# Substitutions in a minibinder for the ribonuclease P protein

The binder covers a surface rich in lysine and arginine, formed by an aromatic-bearing helix and nearby loops, strands and helices. This surface belongs to the ribonuclease P protein component of Prochlorococcus marinus. Structures and binding outcomes here are all computed, with nothing measured.

Target sequence: MVLPKGMRLKGYKSFDYIHKSAKRYKSDSMMLRVTKANERLIKSTIKNSKSNSCRCAISISNKVSKKAVIRNRLRRLLHNHLKKRLFQKDAFSNNWLLLSLSPKCLDKNTENLLEECDKLLIEAGFC

Starting design, an 87-residue minibinder: QSLLEMIESYVAGAKEEGEEPPEGYEEQYAEMLSELKNLAKRRGERKAKRAFRSLYSSLQKEIGEEMSDSFIAMLAANRLVDFLKSQ

This is the structural model for those sequences.
């Protein structure tokens, strides 16, 4: 599966915007923030490539785990899951998503984490 | 200690091992620091430092469970630009 460049949320200005403006969907161990895309905040080669207005990112701080190996494993797991879901749906166009984890995620196995993520996507109208 | 040195100290001092910044942040960060240098000279360095500490503390309370402290410092600096422009 190919990751389009246009699906990456970039720059702290875009992250600040999503924290200010997003609707929040919360579960036991994660939070999904969703806002309409504001592509003017991103310097990019958008004019040179097909626009993909759906972008996402995963946030996992050391407050979840101080072990970078654990954080990176979780980030890869959820990032790949979101890519699969967002790539398959035109309904996600024109939106930016930020998924952040709380420390409780360490009490969950992989299947439960992916189910929590899907629950939040359904609540936000993405499946 | 200058405003920029203070901000860099917060960002570097709070950086987590293995933390990767958002893609493209380095360019935006340099632009922001350059703008803050000019704004702080016009609006007052001491006032700007006080505002930064307040913004950082407020953001840490609001989203500190979810975001790293170094990233929060960068967000606080970005919000400081807006604050200083509004003066």
């Amino acid at each position: 599966m190919v990751l389009p460049k246009g699906m990456r949320l970039k720059g702290y200005k875009s992250f600040d915007y999503i924290h200010k403006s997003a609707k929040r969907y919360k579960s036991d161990s994660m939070m999904l923030r969703v806002t309409k895309a504001n592509e003017r905040l991103i310097k990019s080669t958008i004019k040179n490539s097909k626009s993909n207005s759906c972008r996402c990112a995963i946030s996992i701080s050391n407050k979840v785990s101080k072990k970078a190996v654990i954080r990176n494993r979780l980030r890869r797991l959820l990032h790949n899951h979101l890519k699969k879901r967002l790539f398959q749906k035109d309904a996600f166009s024109n939106n930016w998503l930020l998924l952040s984890l709380s420390p409780k995620c360490l009490d969950k196995n992989t299947e439960n984490l992916l189910e929590e993520c899907d629950k939040l996507l359904i609540e936000a109208g993405f499946c | 200690q200058s405003l920029l040195e203070m901000i860099e100290s917060y960002v570097a001092g709070a950086k987590e091992e293995g933390e990767e910044p958002p893609e493209g942040y380095e360019e935006q960060y340099a632009e922001m620091l350059s703008e803050l240098k000019n704004l702080a000279k016009r609006r007052g360095e001491r006032k700007a430092k006080r505002a930064f500490r307040s913004l950082y503390s407020s953001l840490q309370k609001e989203i500190g469970e979810e975001m790293s402290d170094s990233f929060i410092a960068m967000l606080a600096a970005n919000r400081l630009v807006d604050f200083l422009k509004s003066q």

Each variant is made from the running best and compared with it, beginning with the starting design.

## 1. E65D

Q: What does E65D do in binder helix 3?

A: It is predicted to be harmless, and the running best stands. Either acid only brushes target S61, K63 and L101, so shortening the side chain probably disturbs little.

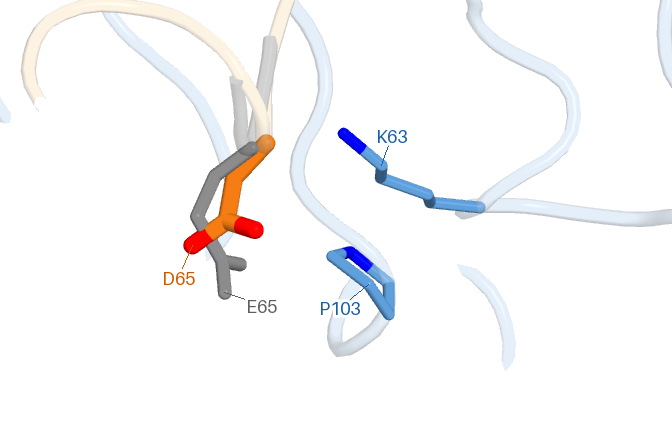
E65D, with the old side chain gray, the new one orange, and target K63 and P103 blue. Dashes in these pictures mark polar contacts in a single prediction; the text follows the consensus of the predictions, so the two can differ.

## 2. E27Q

Q: How does E27Q, which removes a charge from helix 2, fare?

A: It scores level with the running best and is not kept. The glutamate only grazes target K43, and the glutamine finds no lasting partner, suggesting that this charge contributes little here.

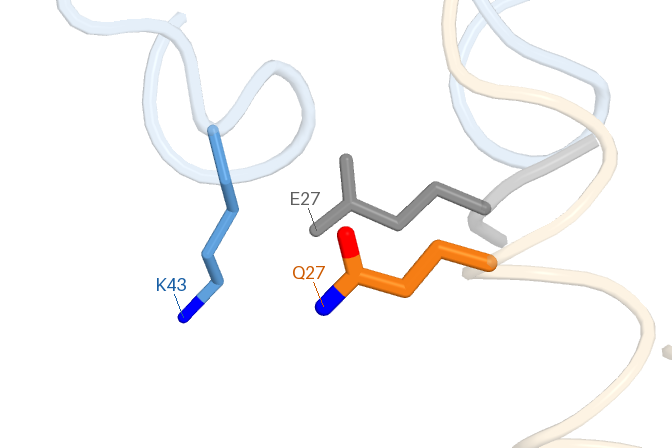
E27Q beside target K43.

## 3. Q28E

Q: What happens when Q28E adds a charge to helix 2?

A: The variant is predicted to bind more tightly and becomes the running best. Glutamate preserves the packing against target G11, Y12 and K13 and the hydrogen bonding with Y12. It also reaches target K43 and trades a hydrogen bond to the L41 backbone for one to the K13 backbone. A negative charge plausibly suits these neighboring lysines.

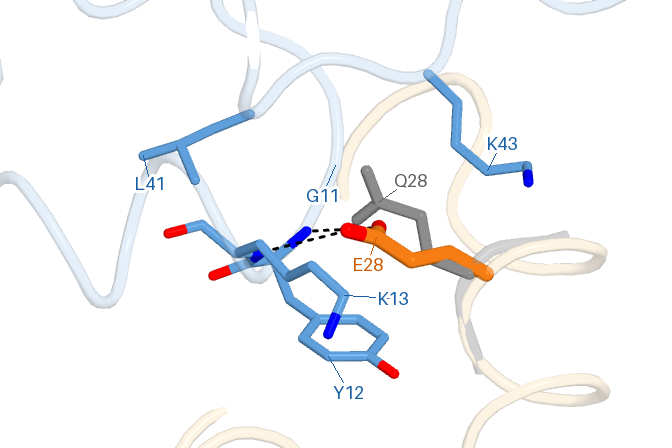
Q28E with target G11, Y12, K13, L41 and K43.

## 4. E28V

Q: How does E28V, a small branched side chain at the same position, compare?

A: It underperforms in silico, so E28 stays. The prediction cannot place this variant reliably, leaving its contacts unknown. Valine's side chain cannot hydrogen bond to the backbone of target Y12 and K13 as glutamate does, which may be the cause.

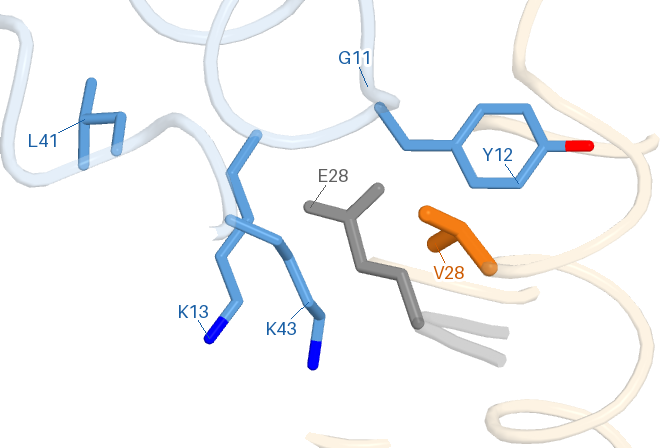
E28V with target G11, Y12, K13, L41 and K43.

## 5. A14F

Q: What comes of A14F, which puts an aromatic ring in helix 1?

A: It is predicted to be helpful and is carried forward. Neither residue touches the target consistently. Elsewhere, binder E20 gains a salt bridge with target R75, and binder F71 meets target H19. The ring may act indirectly, by changing how the binder sits.

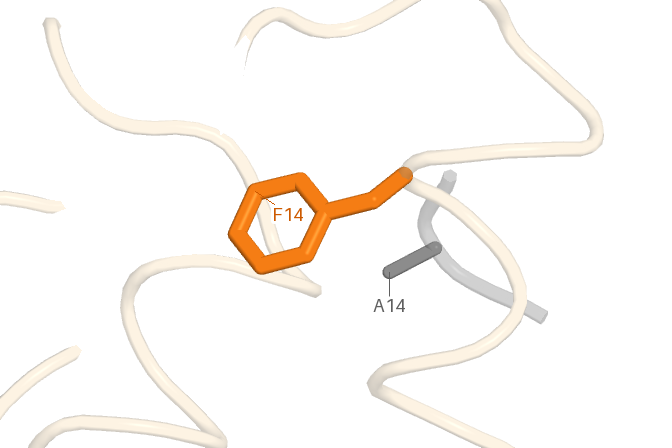
A14F, with the old binder laid onto the new pose and no target residue near enough to draw.

## 6. E65D

Q: How does E65D fare with E28 and F14 in place?

A: This time it scores below the running best and is dropped. Binder E65 now rests against target S102, which the shorter aspartate only skims, and binder G18 and M67 lose backbone hydrogen bonds to target R71 and K63. Other contacts form, but length may matter more once this position is engaged.

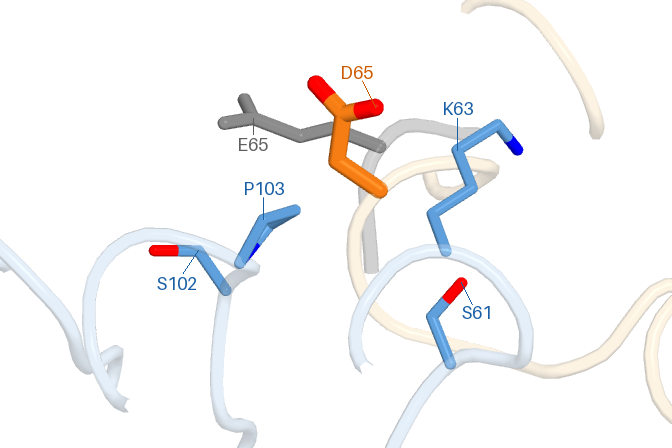
E65D with target S61, K63, S102 and P103.

## 7. P22M

Q: What is the effect of P22M in the loop after helix 1?

A: Weaker binding is predicted, so proline remains. Proline lies against target G11, Y12 and F15, whereas methionine reaches only Y12. Binder P21 picks up contacts with G11 and F15, but the loop loses links to target N62 and R71. The rigid proline ring probably helps shape this loop.

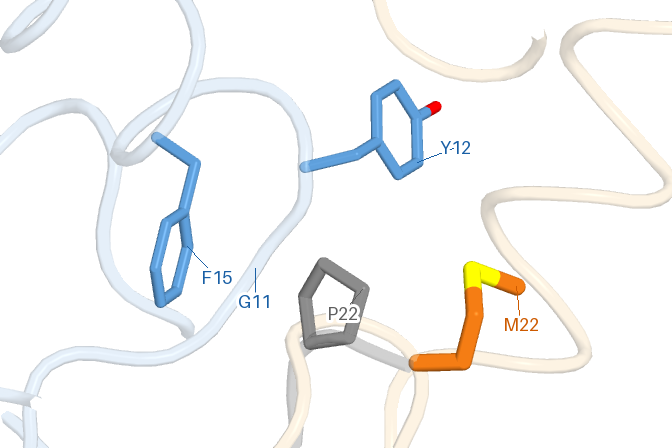
P22M with target G11, Y12 and F15.

## 8. E28M

Q: What about E28M, a long, uncharged side chain in helix 2?

A: It scores far below the running best and is discarded. Methionine still touches target Y12 and K13, but loses G11, K43 and the side-chain hydrogen bond to the Y12 backbone. Alongside glutamine and valine, this suggests that the site favors a hydrogen-bond acceptor, preferably a charged one.

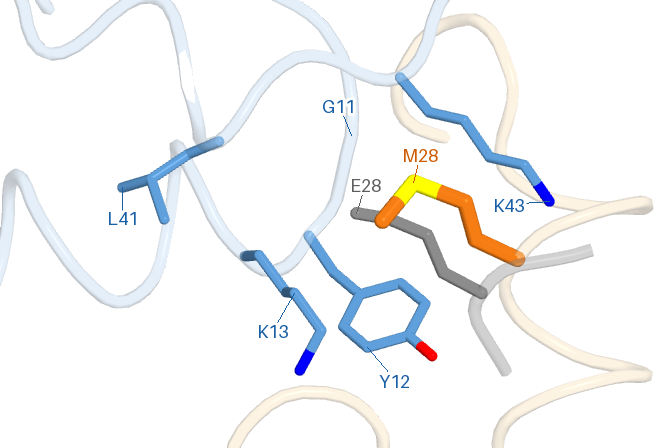
E28M with target G11, Y12, K13, L41 and K43.

## 9. G64A

Q: What does G64A do by adding a methyl group to helix 3?

A: It is predicted to be harmful, and glycine stays. The backbone hydrogen bond to target K63 survives, but packing against target N62, R75 and H19 is lost elsewhere. Glycine may permit a backbone shape or close approach that alanine hinders.

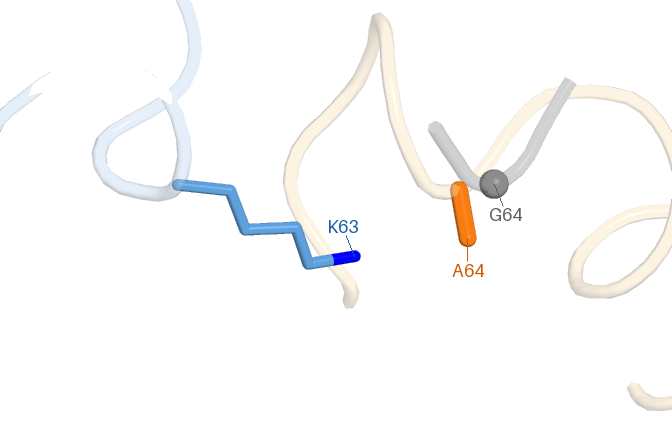
G64A beside target K63.

## 10. E66T

Q: How does E66T in helix 3 compare?

A: The predicted binding is about the same, so the running best is unchanged. Threonine gives up the salt bridge with target R33, keeps S100, and adds packing on L101 and S102 and a backbone hydrogen bond to S59. These gains may offset the loss.

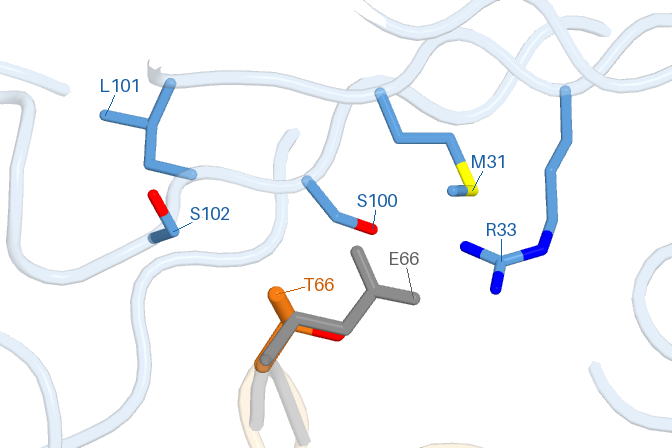
E66T with target M31, R33, S100, L101 and S102.

## 11. E66D

Q: What if E66D shortens that acid instead?

A: The variant underperforms in silico and is set aside. Aspartate retains the salt bridge with target R33 and adds a hydrogen bond to S100. However, binder E19 and E20 lose polar links to target N62 and R75, perhaps because the shorter reach shifts the binder.

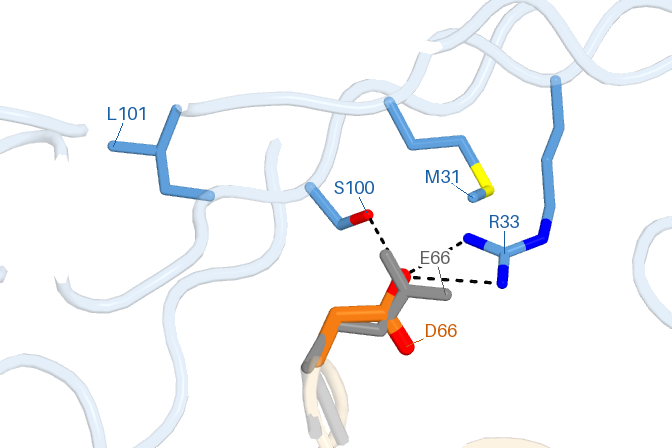
E66D with target M31, R33, S100 and L101.

## 12. M67S

Q: What follows from M67S in the loop after helix 3?

A: It is predicted to be harmless, though it is not adopted. Serine loses methionine's packing against target H19 and S59 but keeps the backbone hydrogen bond to K63. The backbone seems to matter more here than the side chain.

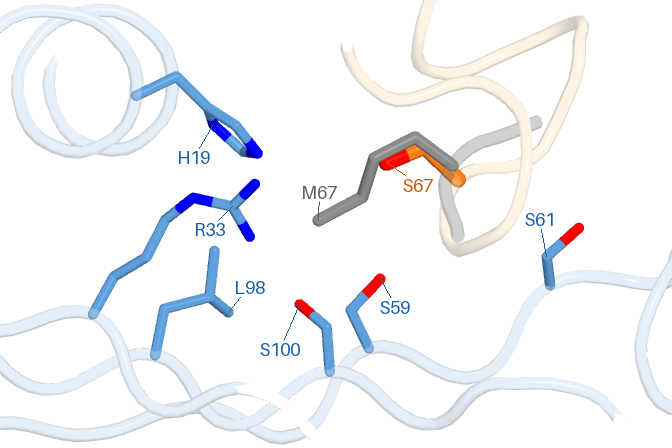
M67S with target H19, R33, S59, S61, L98 and S100.

## 13. E66I

Q: How does the hydrophobic substitution E66I fare in helix 3?

A: It is predicted to bind more weakly, and E66 stays. Isoleucine touches target S100 and S102 but forfeits the R33 salt bridge, without the S59 and L101 contacts seen with threonine. It may therefore recover too little in exchange.

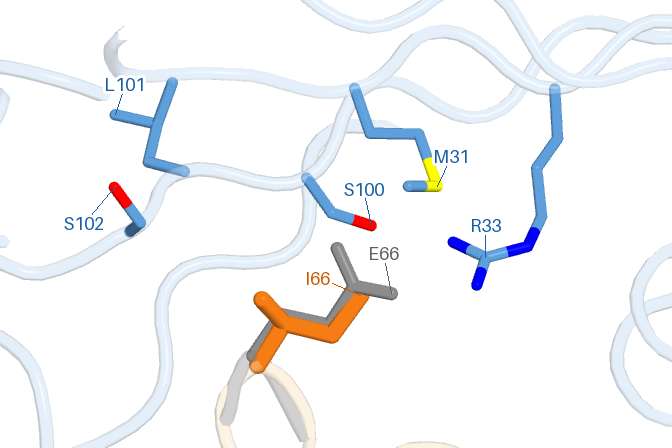
E66I with target M31, R33, S100, L101 and S102.

## 14. L75Y

Q: What does L75Y change in helix 4?

A: It scores about even with the running best, which keeps leucine. Tyrosine adds target F15 to the existing contacts with D16 and H19, while binder F71 loses F15 and binder E19 loses target N62. The larger ring appears to redistribute contact without a net gain.

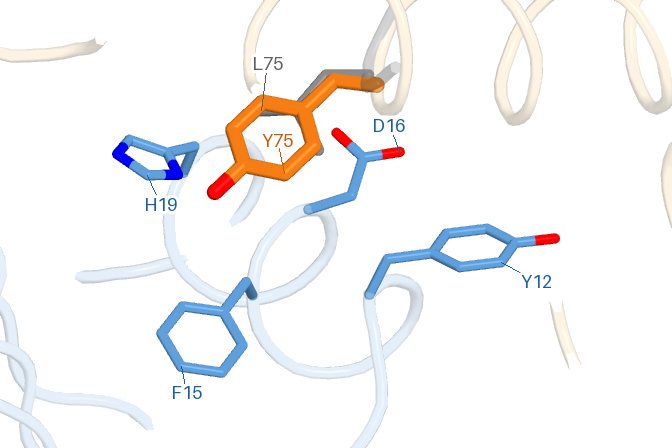
L75Y with target Y12, F15, D16 and H19.

## 15. E19L

Q: What happens with E19L in the loop after helix 1?

A: The variant is predicted to bind far more weakly and is rejected. Glutamate touches target S61 and hydrogen bonds to the side chain and backbone of N62, while leucine merely leans on N62. Binder helix 2 also loses contacts with target K43 and T45, suggesting that this polar anchor steadies a wider area.

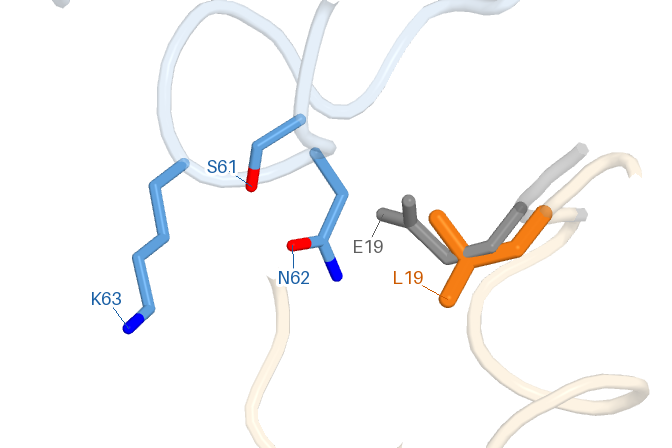
E19L with target S61, N62 and K63.

## 16. E23N

Q: How does E23N, in the same loop, turn out?

A: It is predicted to be very harmful, so E23 is retained. Asparagine preserves the backbone pairing with target G11 but loses the R8 salt bridge and the packing on K10. A shorter, neutral side chain is probably a poor match for this basic loop.

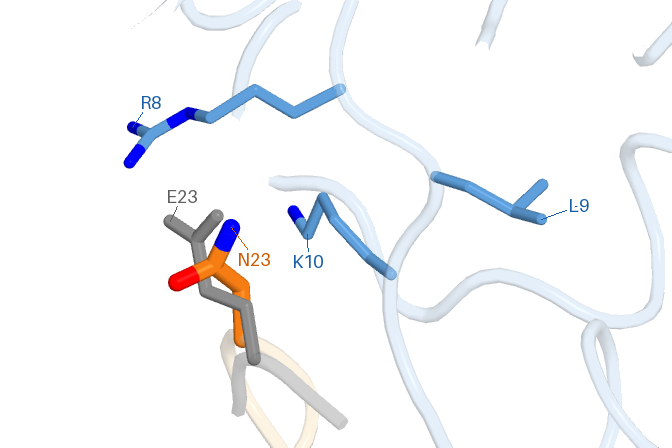
E23N with target R8, L9 and K10.

## 17. M74L

Q: What does M74L do in helix 4?

A: It outperforms the running best in silico and is kept. Both side chains rest on target Y12. Binder L75 gains contact with target F15 and binder E66 a backbone hydrogen bond to target S59, while other contacts disappear. The less flexible leucine may fit better, but the contacts give no clear explanation.

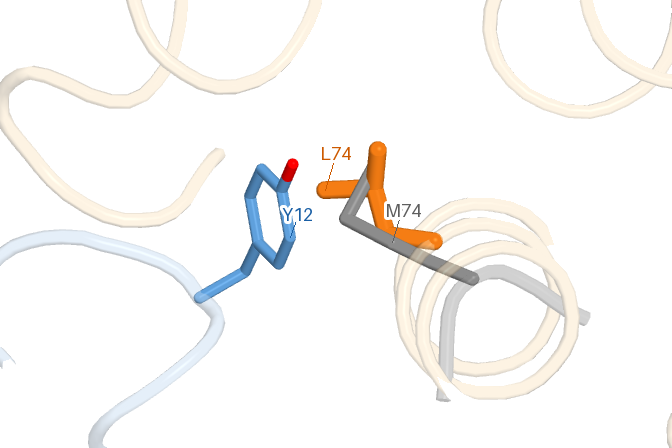
M74L beside target Y12.

## The resulting design

The overall best, A14F/Q28E/M74L, scores far above the starting design, and its interface is predicted with confidence.

Final sequence: QSLLEMIESYVAGFKEEGEEPPEGYEEEYAEMLSELKNLAKRRGERKAKRAFRSLYSSLQKEIGEEMSDSFIALLAANRLVDFLKSQ

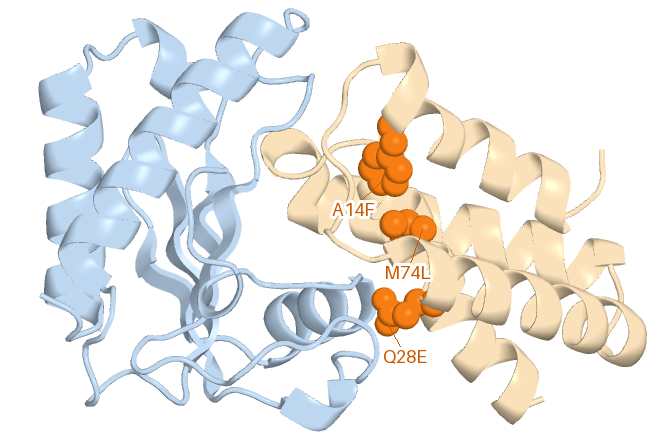
The final complex, with the target pale blue, the binder pale orange and the A14F/Q28E/M74L side chains as orange spheres.

## What this target wants

The predictions favor glutamates at binder positions 19, 23 and 28: E19 hydrogen bonds to target N62, E23 pairs with target R8, and E28 meets the backbone of target Y12 amid lysines. They also favor nonpolar cover for target Y12 and F15, including binder P22 and L74. Phenylalanine at binder position 14 appears to help indirectly, and glycine is preferred to alanine at 64.

Binder position 66 accepts glutamate or threonine, while 67 tolerates serine and 75 tyrosine. The predictions argue against hydrophobic replacements at 19 and 28, asparagine at 23, methionine at 22, aspartate or isoleucine at 66, and shortening E65 once it reaches target S102.